A cysteine, in a loop just ahead of a short strand, marks this site on Late endosomal/lysosomal adaptor and MAPK and MTOR activator 5 from Culicoides sonorensis. The binder is a nanobody, numbered sequentially along its chain. All structures and outcomes here are computed, so experiments could tell a different story.

Target sequence: MENQILENVSKISANQNVTGVILANSHGLCIAASGKASADSAGIVNEIVNQAQKLHPDAKGPVVLLDYGDKQCMIQKNNDVVGAVYKLKK

Starting nanobody: QVQLVESGGGLVQAGGSLRLSCAASRSSSRFSYMGWYRQAPGKQRELVADISSDGETNYADSVKGRFTIARDNAKNTAYLQMNSLKPEDTAVYYCNAKVLSKIKISLWGQGTQVTVSS

The two are predicted to dock like this:
């Protein structure tokens, strides 16, 4: 299963309108990045989801959607991995 | 799960040498580039050296003549020989590999600490 990360990033990155993907560990270090996503953003997306969790600390981890009108970034933490998907809206 | 494993970091006196290794163990992927970046406290991550699958090398000016990068394509492994180390070389060194595929995918290691004492 050591190449599961690469397969998952490849599949998501191949979807229509996805411009980039970031995976980061729970410390905000980038594990993988694709497309126009910058590895330098790994710490930022990790902090966003961690702060969002504080709004409801006893709930399941949130999905954070940043909507800029013509594009969006969706961030989620699962099993100590933070994922961010960047995509264009039509 | 991290796909790249760095080794060879540690503490060394100025003027000394270290050899870093980075293996993409159990990966069938081929990489167009492998290399190292480093990040000192309070600084941005910077390229140290990379090497293409054809053996073309690129070095940061600050390490030219002191560091040598090599790769073993059969083992999906890259090596960084670091000679004449200076305290300014102290940083966390991260392995990076760019996947040879239609989609631009970059993989990063966890980092290995290199500390050069005066």
């Amino acid at each position: 299963m050591e190449n599961q990360i690469l397969e998952n990033v490849s599949k998501i990155s191949a979807n229509q309108n996805v411009t980039g993907v970031i995976l980061a560990n729970s410390h905000g270090l980038c594990i993988a990045a694709s497309g126009k996503a910058s590895a330098d953003s790994a710490g930022i997306v990790n902090e966003i989801v961690n702060q969002a969790q504080k709004l409801h600390p006893d709930a399941k981890g949130p999905v954070v959607l940043l909507d800029y009108g013509d594009k969006q970034c969706m961030i989620q933490k699962n099993n100590d991995v933070v994922g961010a998907v960047y995509k264009l809206k039509k | 799960q991290v796909q790249l494993v760095e080794s060879g970091g540690g503490l060394v006196q100025a003027g000394g040498s270290l050899r870093l290794s980075c293996a993409a163990s159990r990966s069938s992927s081929r990489f167009s580039y492998m290399g190292w970046y480093r990040q000192a406290p309070g600084k941005q991550r910077e390229l140290v050296a990379d090497i293409s699958s054809d053996g073309e090398t690129n070095y940061a000016d600050s390490v030219k003549g002191r560091f040598t990068i090599a790769r073993d394509n059969a083992k999906n492994t890259a090596y960084l020989q670091m000679n004449s180390l200076k305290p300014e070389d102290t940083a966390v060194y991260y392995c990076n590999a760019k996947v040879l595929s239609k989609i631009k995918i970059s993989l990063w290691g966890q980092g290995t600490q290199v500390t050069v004492s005066s």

At the outset, the nanobody's CDR3 runs alongside that strand. Binder residues Lys104, Ser106 and the framework's Trp108 form backbone hydrogen bonds with target Gly35, Ala33 and Ile31, respectively. Trp108 also rests against target Cys30 and Ala39, and binder Leu107 against target Ala32. On the target's neighbouring helix, binder Ile103 covers Ser10, Ser13 and Ala14, while binder Ile105 meets Val9 and Ser10. This nanobody is the first working design, the one each new design is built from and compared with.

Lys104Leu+Ser106Arg, in CDR3, is expected to reduce affinity greatly. Both original residues hold the target through their backbones, at Gly35 and Ala33. Other side chains could in principle keep such bonds, but the variant cannot be placed reliably on the target, so the cause is unclear.

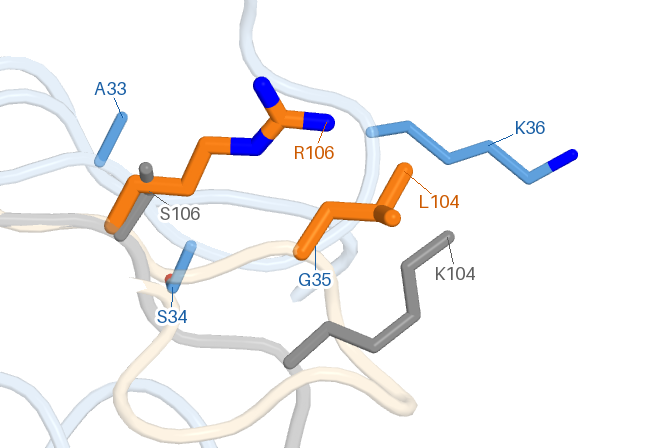
Lys104Leu+Ser106Arg is overlaid on the earlier pose, with old side chains in gray, new ones in orange and target Ala33 to Lys36 in blue. Dashes in these pictures mark polar contacts in a single prediction; the description keeps to bonds found in a majority of the models.

Ile103Val+Lys104Pro leaves predicted affinity about the same. The shorter valine keeps target Ser13 but gives up Ser10 and Ala14. Proline preserves the backbone bond to target Gly35, presumably through its carbonyl, since it has no amide hydrogen to donate. The working design stays as it is.

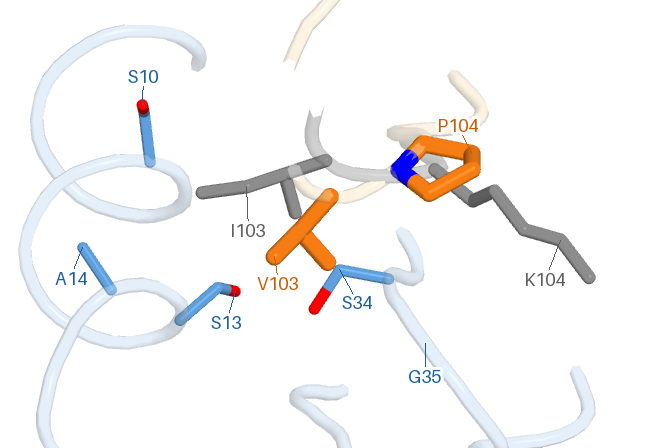
Ile103Val+Lys104Pro is shown with target Ser10, Ser13, Ala14, Ser34 and Gly35.

With Ser101Tyr+Lys104Pro, predicted affinity rises sharply. Binder Ser101 has no lasting contact, whereas tyrosine lies against Leu6 and Glu7 of the target helix and hydrogen bonds to Glu7. Pro104 now only grazes target Ser34 and Gly35, without the backbone bond. Elsewhere, binder Val2 reaches target Leu6, and binder Lys102 forms a salt bridge with Glu7 and leans on Ser10. In exchange, binder Ile103 leaves target Ser13 and Ala14, and binder Ile105 leaves Ser10.

A ring tipped with a hydroxyl suits a leucine beside a glutamate, so tyrosine plausibly contributes, although neither mutation is tested alone. Both enter the working design.

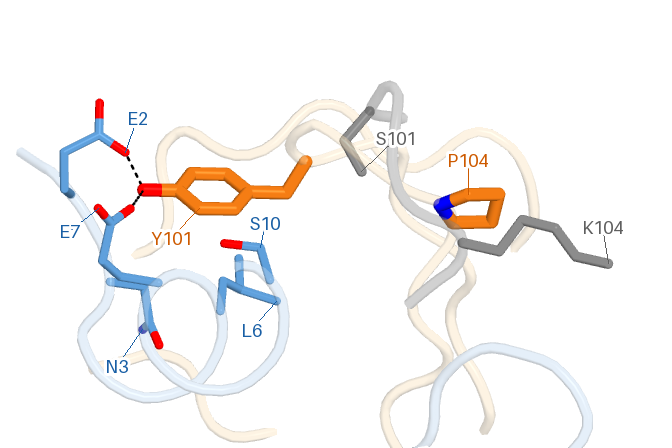
Ser101Tyr+Lys104Pro appears near target Leu6, Glu7 and Ser10, with the old binder overlaid on the new pose.

Ile103Ala+Leu107Ala is predicted to be very harmful. In the working design, these CDR3 side chains contact target Ser10 (Ile103) and target Leu6 and Ala32 (Leu107). With alanines, no dependable binding arrangement emerges, perhaps because methyl groups leave too much of that surface uncovered.

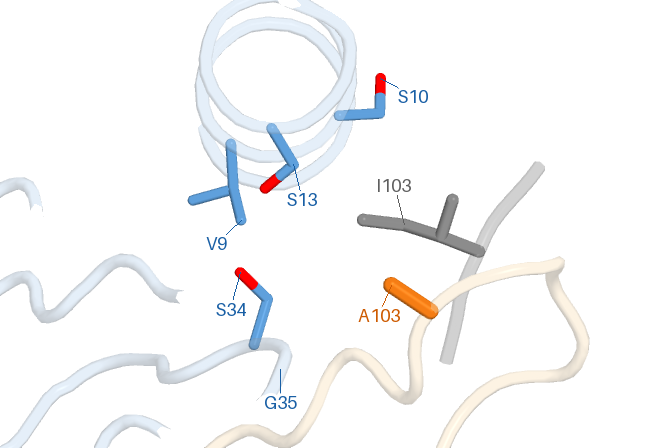
Ile103Ala is superimposed on the earlier pose beside target Val9, Ser10 and Ser13.

The CDR1 design Ser28Met+Ser29Ile is predicted to bind much worse. The serines only brush target Met1 and Leu6, respectively, and with larger hydrophobic residues the model settles on no convincing complex. There may be little room at this edge, or the loop may change shape.

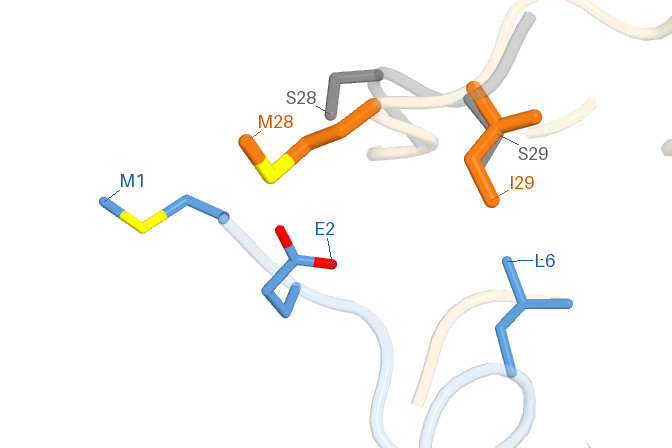
Ser28Met+Ser29Ile is laid over the earlier pose near target Met1, Glu2 and Leu6.

Under Tyr101Phe+Leu107Phe, predicted affinity falls steeply, and the binder's placement becomes uncertain. Phenylalanine at 101 lacks a hydroxyl to offer target Glu7, while at 107 it puts a rigid ring where leucine fits against target Leu6 and Ala32. Either change could be responsible.

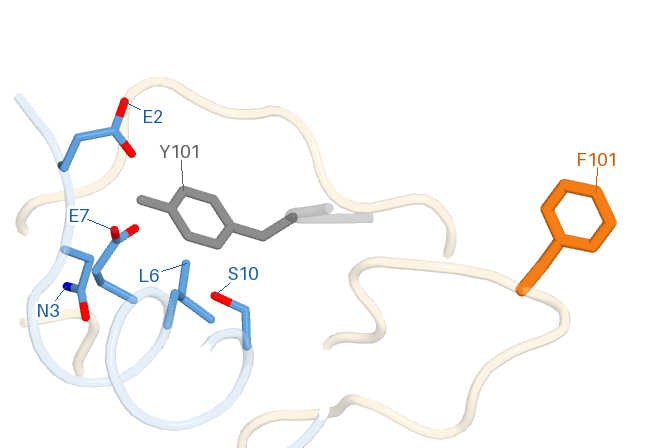
Tyr101Phe is set on the earlier pose beside target Leu6, Glu7 and Ser10.

Glu56Arg+Thr57Pro, in CDR2, is expected to enhance affinity. Neither position touches the target consistently before or after, so contacts do not explain the gain. Reversing a charge and stiffening the backbone might act indirectly. Both mutations join Tyr101 and Pro104 in the working design.

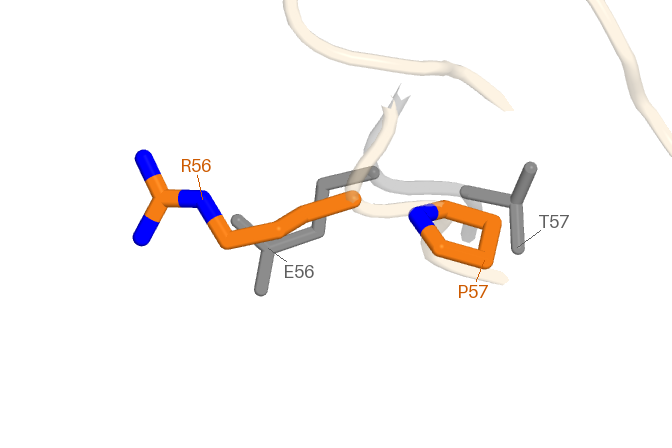
Glu56Arg+Thr57Pro is shown with no target residue near enough to draw.

With Ser29Asp+Ile105Leu, the modelled interface deteriorates markedly. Binder position 29 loses its light touch on target Leu6, while Leu105 keeps isoleucine's contacts with target Leu6 and Val9 and adds Ser34. Binder Gln1 gains a backbone bond to target Glu2, but Trp108 stops packing against target Ile31. Leucine's different branching may shift CDR3 along the strand, though the new charge in CDR1 could matter too.

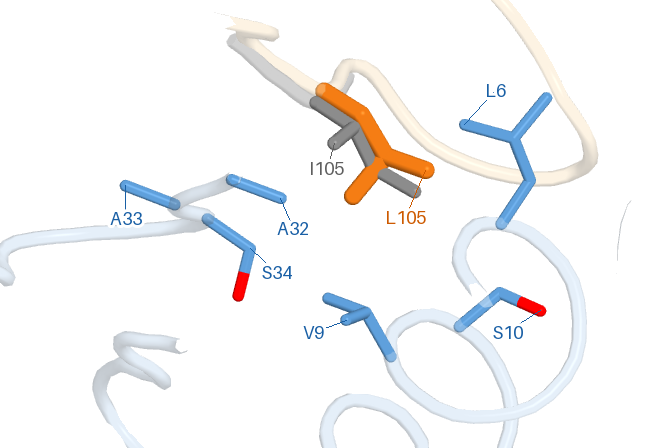
Ile105Leu is drawn among target Leu6, Val9, Ser10 and Ala32 to Ser34.

Tyr101Leu+Ile105Leu brings a large fall in predicted affinity. Both original residues contact target Leu6, with Tyr101 also holding Glu7 and Ile105 meeting Val9. The variant has no trustworthy placement, which suggests that hydrophobic character alone cannot replace their shapes and tyrosine's hydrogen bond.

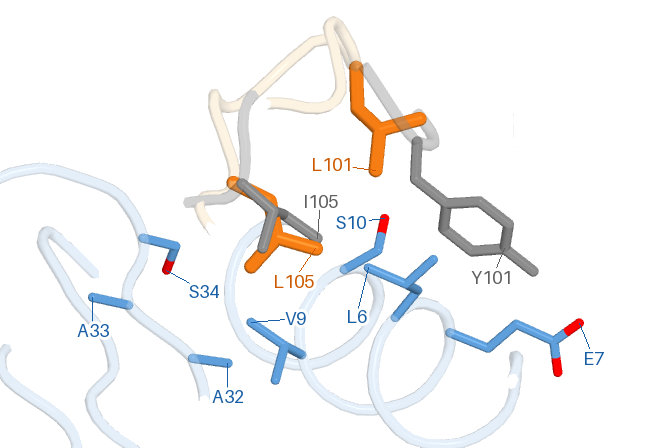
Tyr101Leu+Ile105Leu appears with target Leu6, Glu7, Val9 and Ala32 to Ser34.

Asp54Gly+Lys102Asp is predicted to be strongly harmful, and no reliable complex results. Asp54, in CDR2, has no stable target contact, but binder Lys102 pairs with target Glu7 and lies against Ser10. Aspartate there would probably repel the glutamate, although glycine may also loosen CDR2.

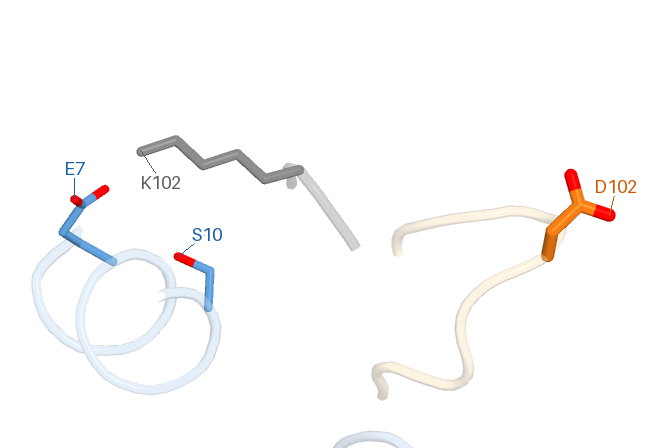
Lys102Asp is overlaid on the earlier pose next to target Glu7 and Ser10.

The design Tyr101Trp+Ser106Phe is predicted to bind far worse. Tryptophan still hydrogen bonds to target Glu7, but its packing moves from Leu6 and Glu7 to Asn3 and Leu6. Phe106 retains the backbone bond to target Ala33. Binder Tyr94 picks up target Leu29 as Trp108 loses its packing against target Ile31, hinting that the bulkier pair alters how the nanobody sits.

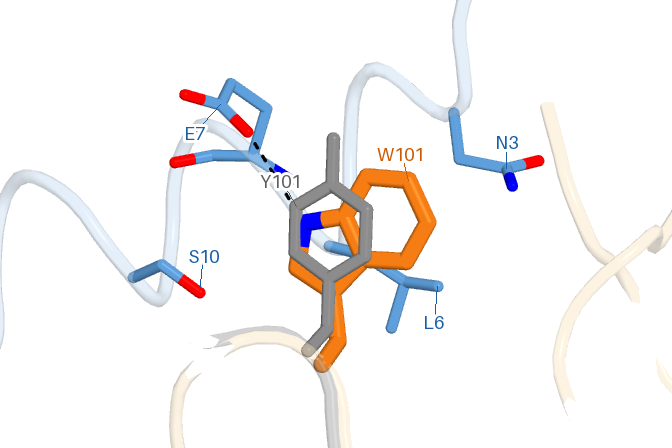
Tyr101Trp is shown beside target Asn3, Leu6, Glu7 and Ser10.

Lys102Asp+Ile103Val is expected to reduce affinity substantially. Asp102 loses the salt bridge to target Glu7 and scarcely reaches Ser10, while Val103 contacts target Ser13 in place of Ser10. Binder Tyr101 also loses its hydrogen bond to Glu7, and a new backbone bond from binder Gln1 to target Glu2 does not compensate. Valine was tolerated in an earlier pairing, so the charge reversal is the likelier cause.

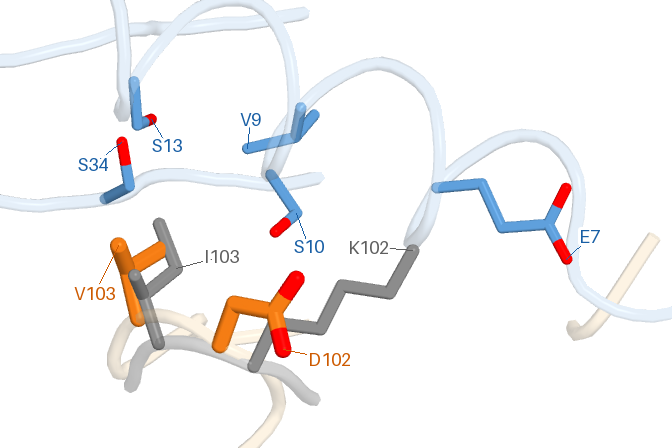
Lys102Asp+Ile103Val is drawn with target Glu7, Ser10 and Ser13.

For Tyr101Leu+Leu107Gly, predicted affinity drops heavily, and the model cannot position the binder with confidence. Leucine's side chain cannot hydrogen bond to target Glu7, and glycine removes the side chain spanning target Leu6 and Ala32. The grip on both helix and strand probably suffers.

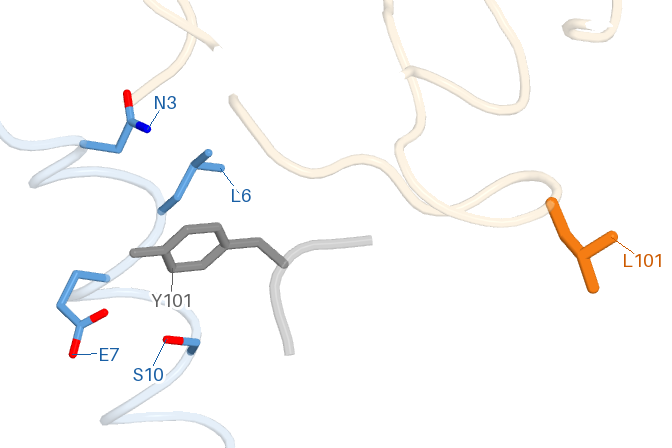
Tyr101Leu is placed on the earlier pose near target Asn3, Leu6, Glu7 and Ser10.

Pro104Phe+Ile105Leu is predicted to do considerable harm. Proline only skims target Ser34 and Gly35, yet its ring may hold CDR3 so that Ile105 meets target Leu6 and Val9. The variant yields no credible complex to test that idea, and Ile105Leu is shared with other unfavorable designs.

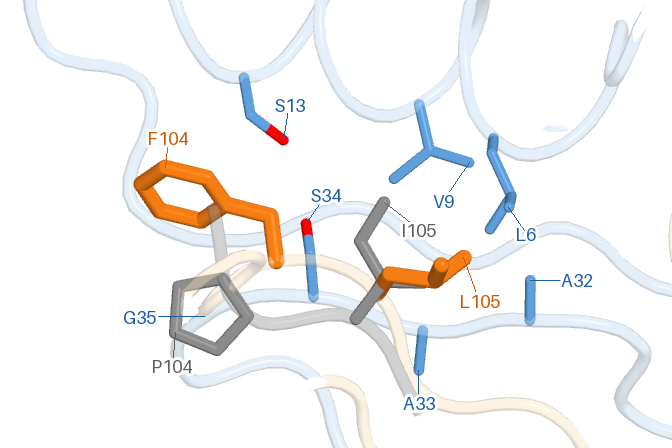
Pro104Phe+Ile105Leu is superimposed on the earlier pose by target Leu6, Val9, Ser34 and Gly35.

With Tyr101Lys+Ser106Asn, the modelled interface deteriorates severely. Despite its positive charge, Lys101 does not pair with target Glu7; it gives up tyrosine's contacts and merely grazes Ser10. Binder Lys102 loses Glu7 and Ser10, Ile103 slides from target Ser10 to Ser13, and Pro104 bonds to the backbone of target Gly35. Asn106 keeps the bond to target Ala33, so the damage seems concentrated on the helix.

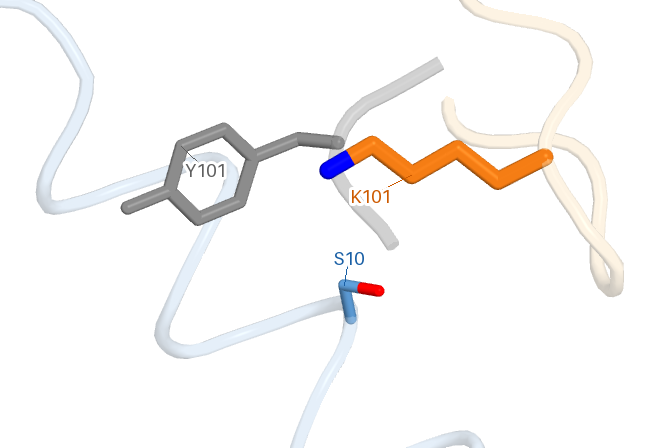
Tyr101Lys appears near target Ser10, with the old binder laid over the new pose.

Tyr101His+Ser106Met is predicted to bind worse. Histidine reproduces tyrosine's packing against target Leu6 and Glu7 and its hydrogen bond to Glu7, adding a backbone hydrogen bond to Ser10. Met106 maintains the bond to target Ala33. This mimicry may be why the loss is milder than in other designs replacing Tyr101, but the contacts do not explain the loss itself.

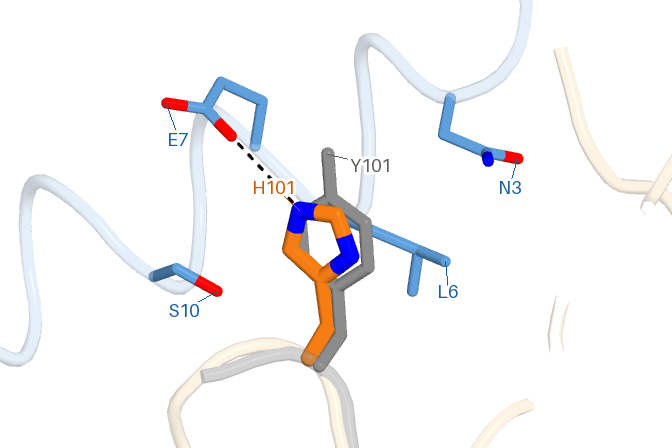
Tyr101His is shown with target Asn3, Leu6, Glu7 and Ser10.

The best design overall carries Glu56Arg+Thr57Pro+Ser101Tyr+Lys104Pro. It is predicted to bind far better than the starting nanobody, with moderate confidence in its modelled interface.

Final nanobody: QVQLVESGGGLVQAGGSLRLSCAASRSSSRFSYMGWYRQAPGKQRELVADISSDGRPNYADSVKGRFTIARDNAKNTAYLQMNSLKPEDTAVYYCNAKVLYKIPISLWGQGTQVTVSS

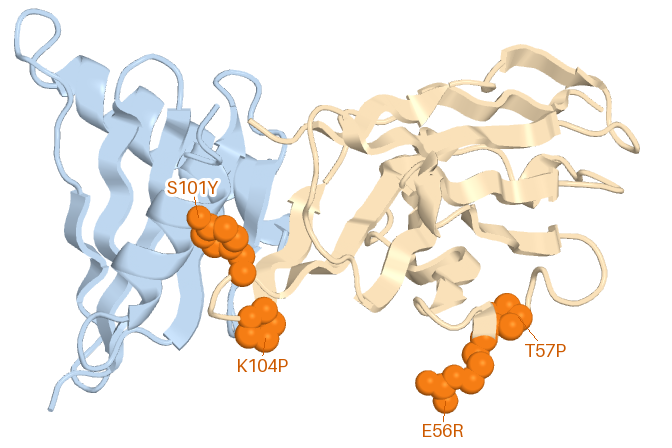
The whole complex shows the target in pale blue and the binder in pale orange, with the side chains of Glu56Arg+Thr57Pro+Ser101Tyr+Lys104Pro as orange spheres.

The predictions favor a binder that holds the target's helix and strand together. At the helix, they favor tyrosine at binder position 101, covering target Leu6 and hydrogen bonding to Glu7, and a positive side chain at 102 to pair with that glutamate. The binder's aliphatic Ile103, Ile105 and Leu107 fill in against target Ser10, Val9, Leu6 and Ala32. At the strand, binder Ser106 and Trp108 supply backbone bonds, with the tryptophan resting on target Cys30, Ile31 and Ala39. Around the rim, binder Gln1, Val2 and Arg26 meet target Ile5, Leu6 and Met1, and binder Arg45 forms a salt bridge with target Asp40. The binder's Arg56, Pro57 and Pro104 belong to favorable pairs despite little or no contact.

Because mutations come in pairs, the warnings are tentative. On the binder, the predictions disfavor an acid at 102, replacing Tyr101, leucine at 105, shrinking or enlarging Leu107, and larger residues in place of Ser28, Ser29 or Ser106.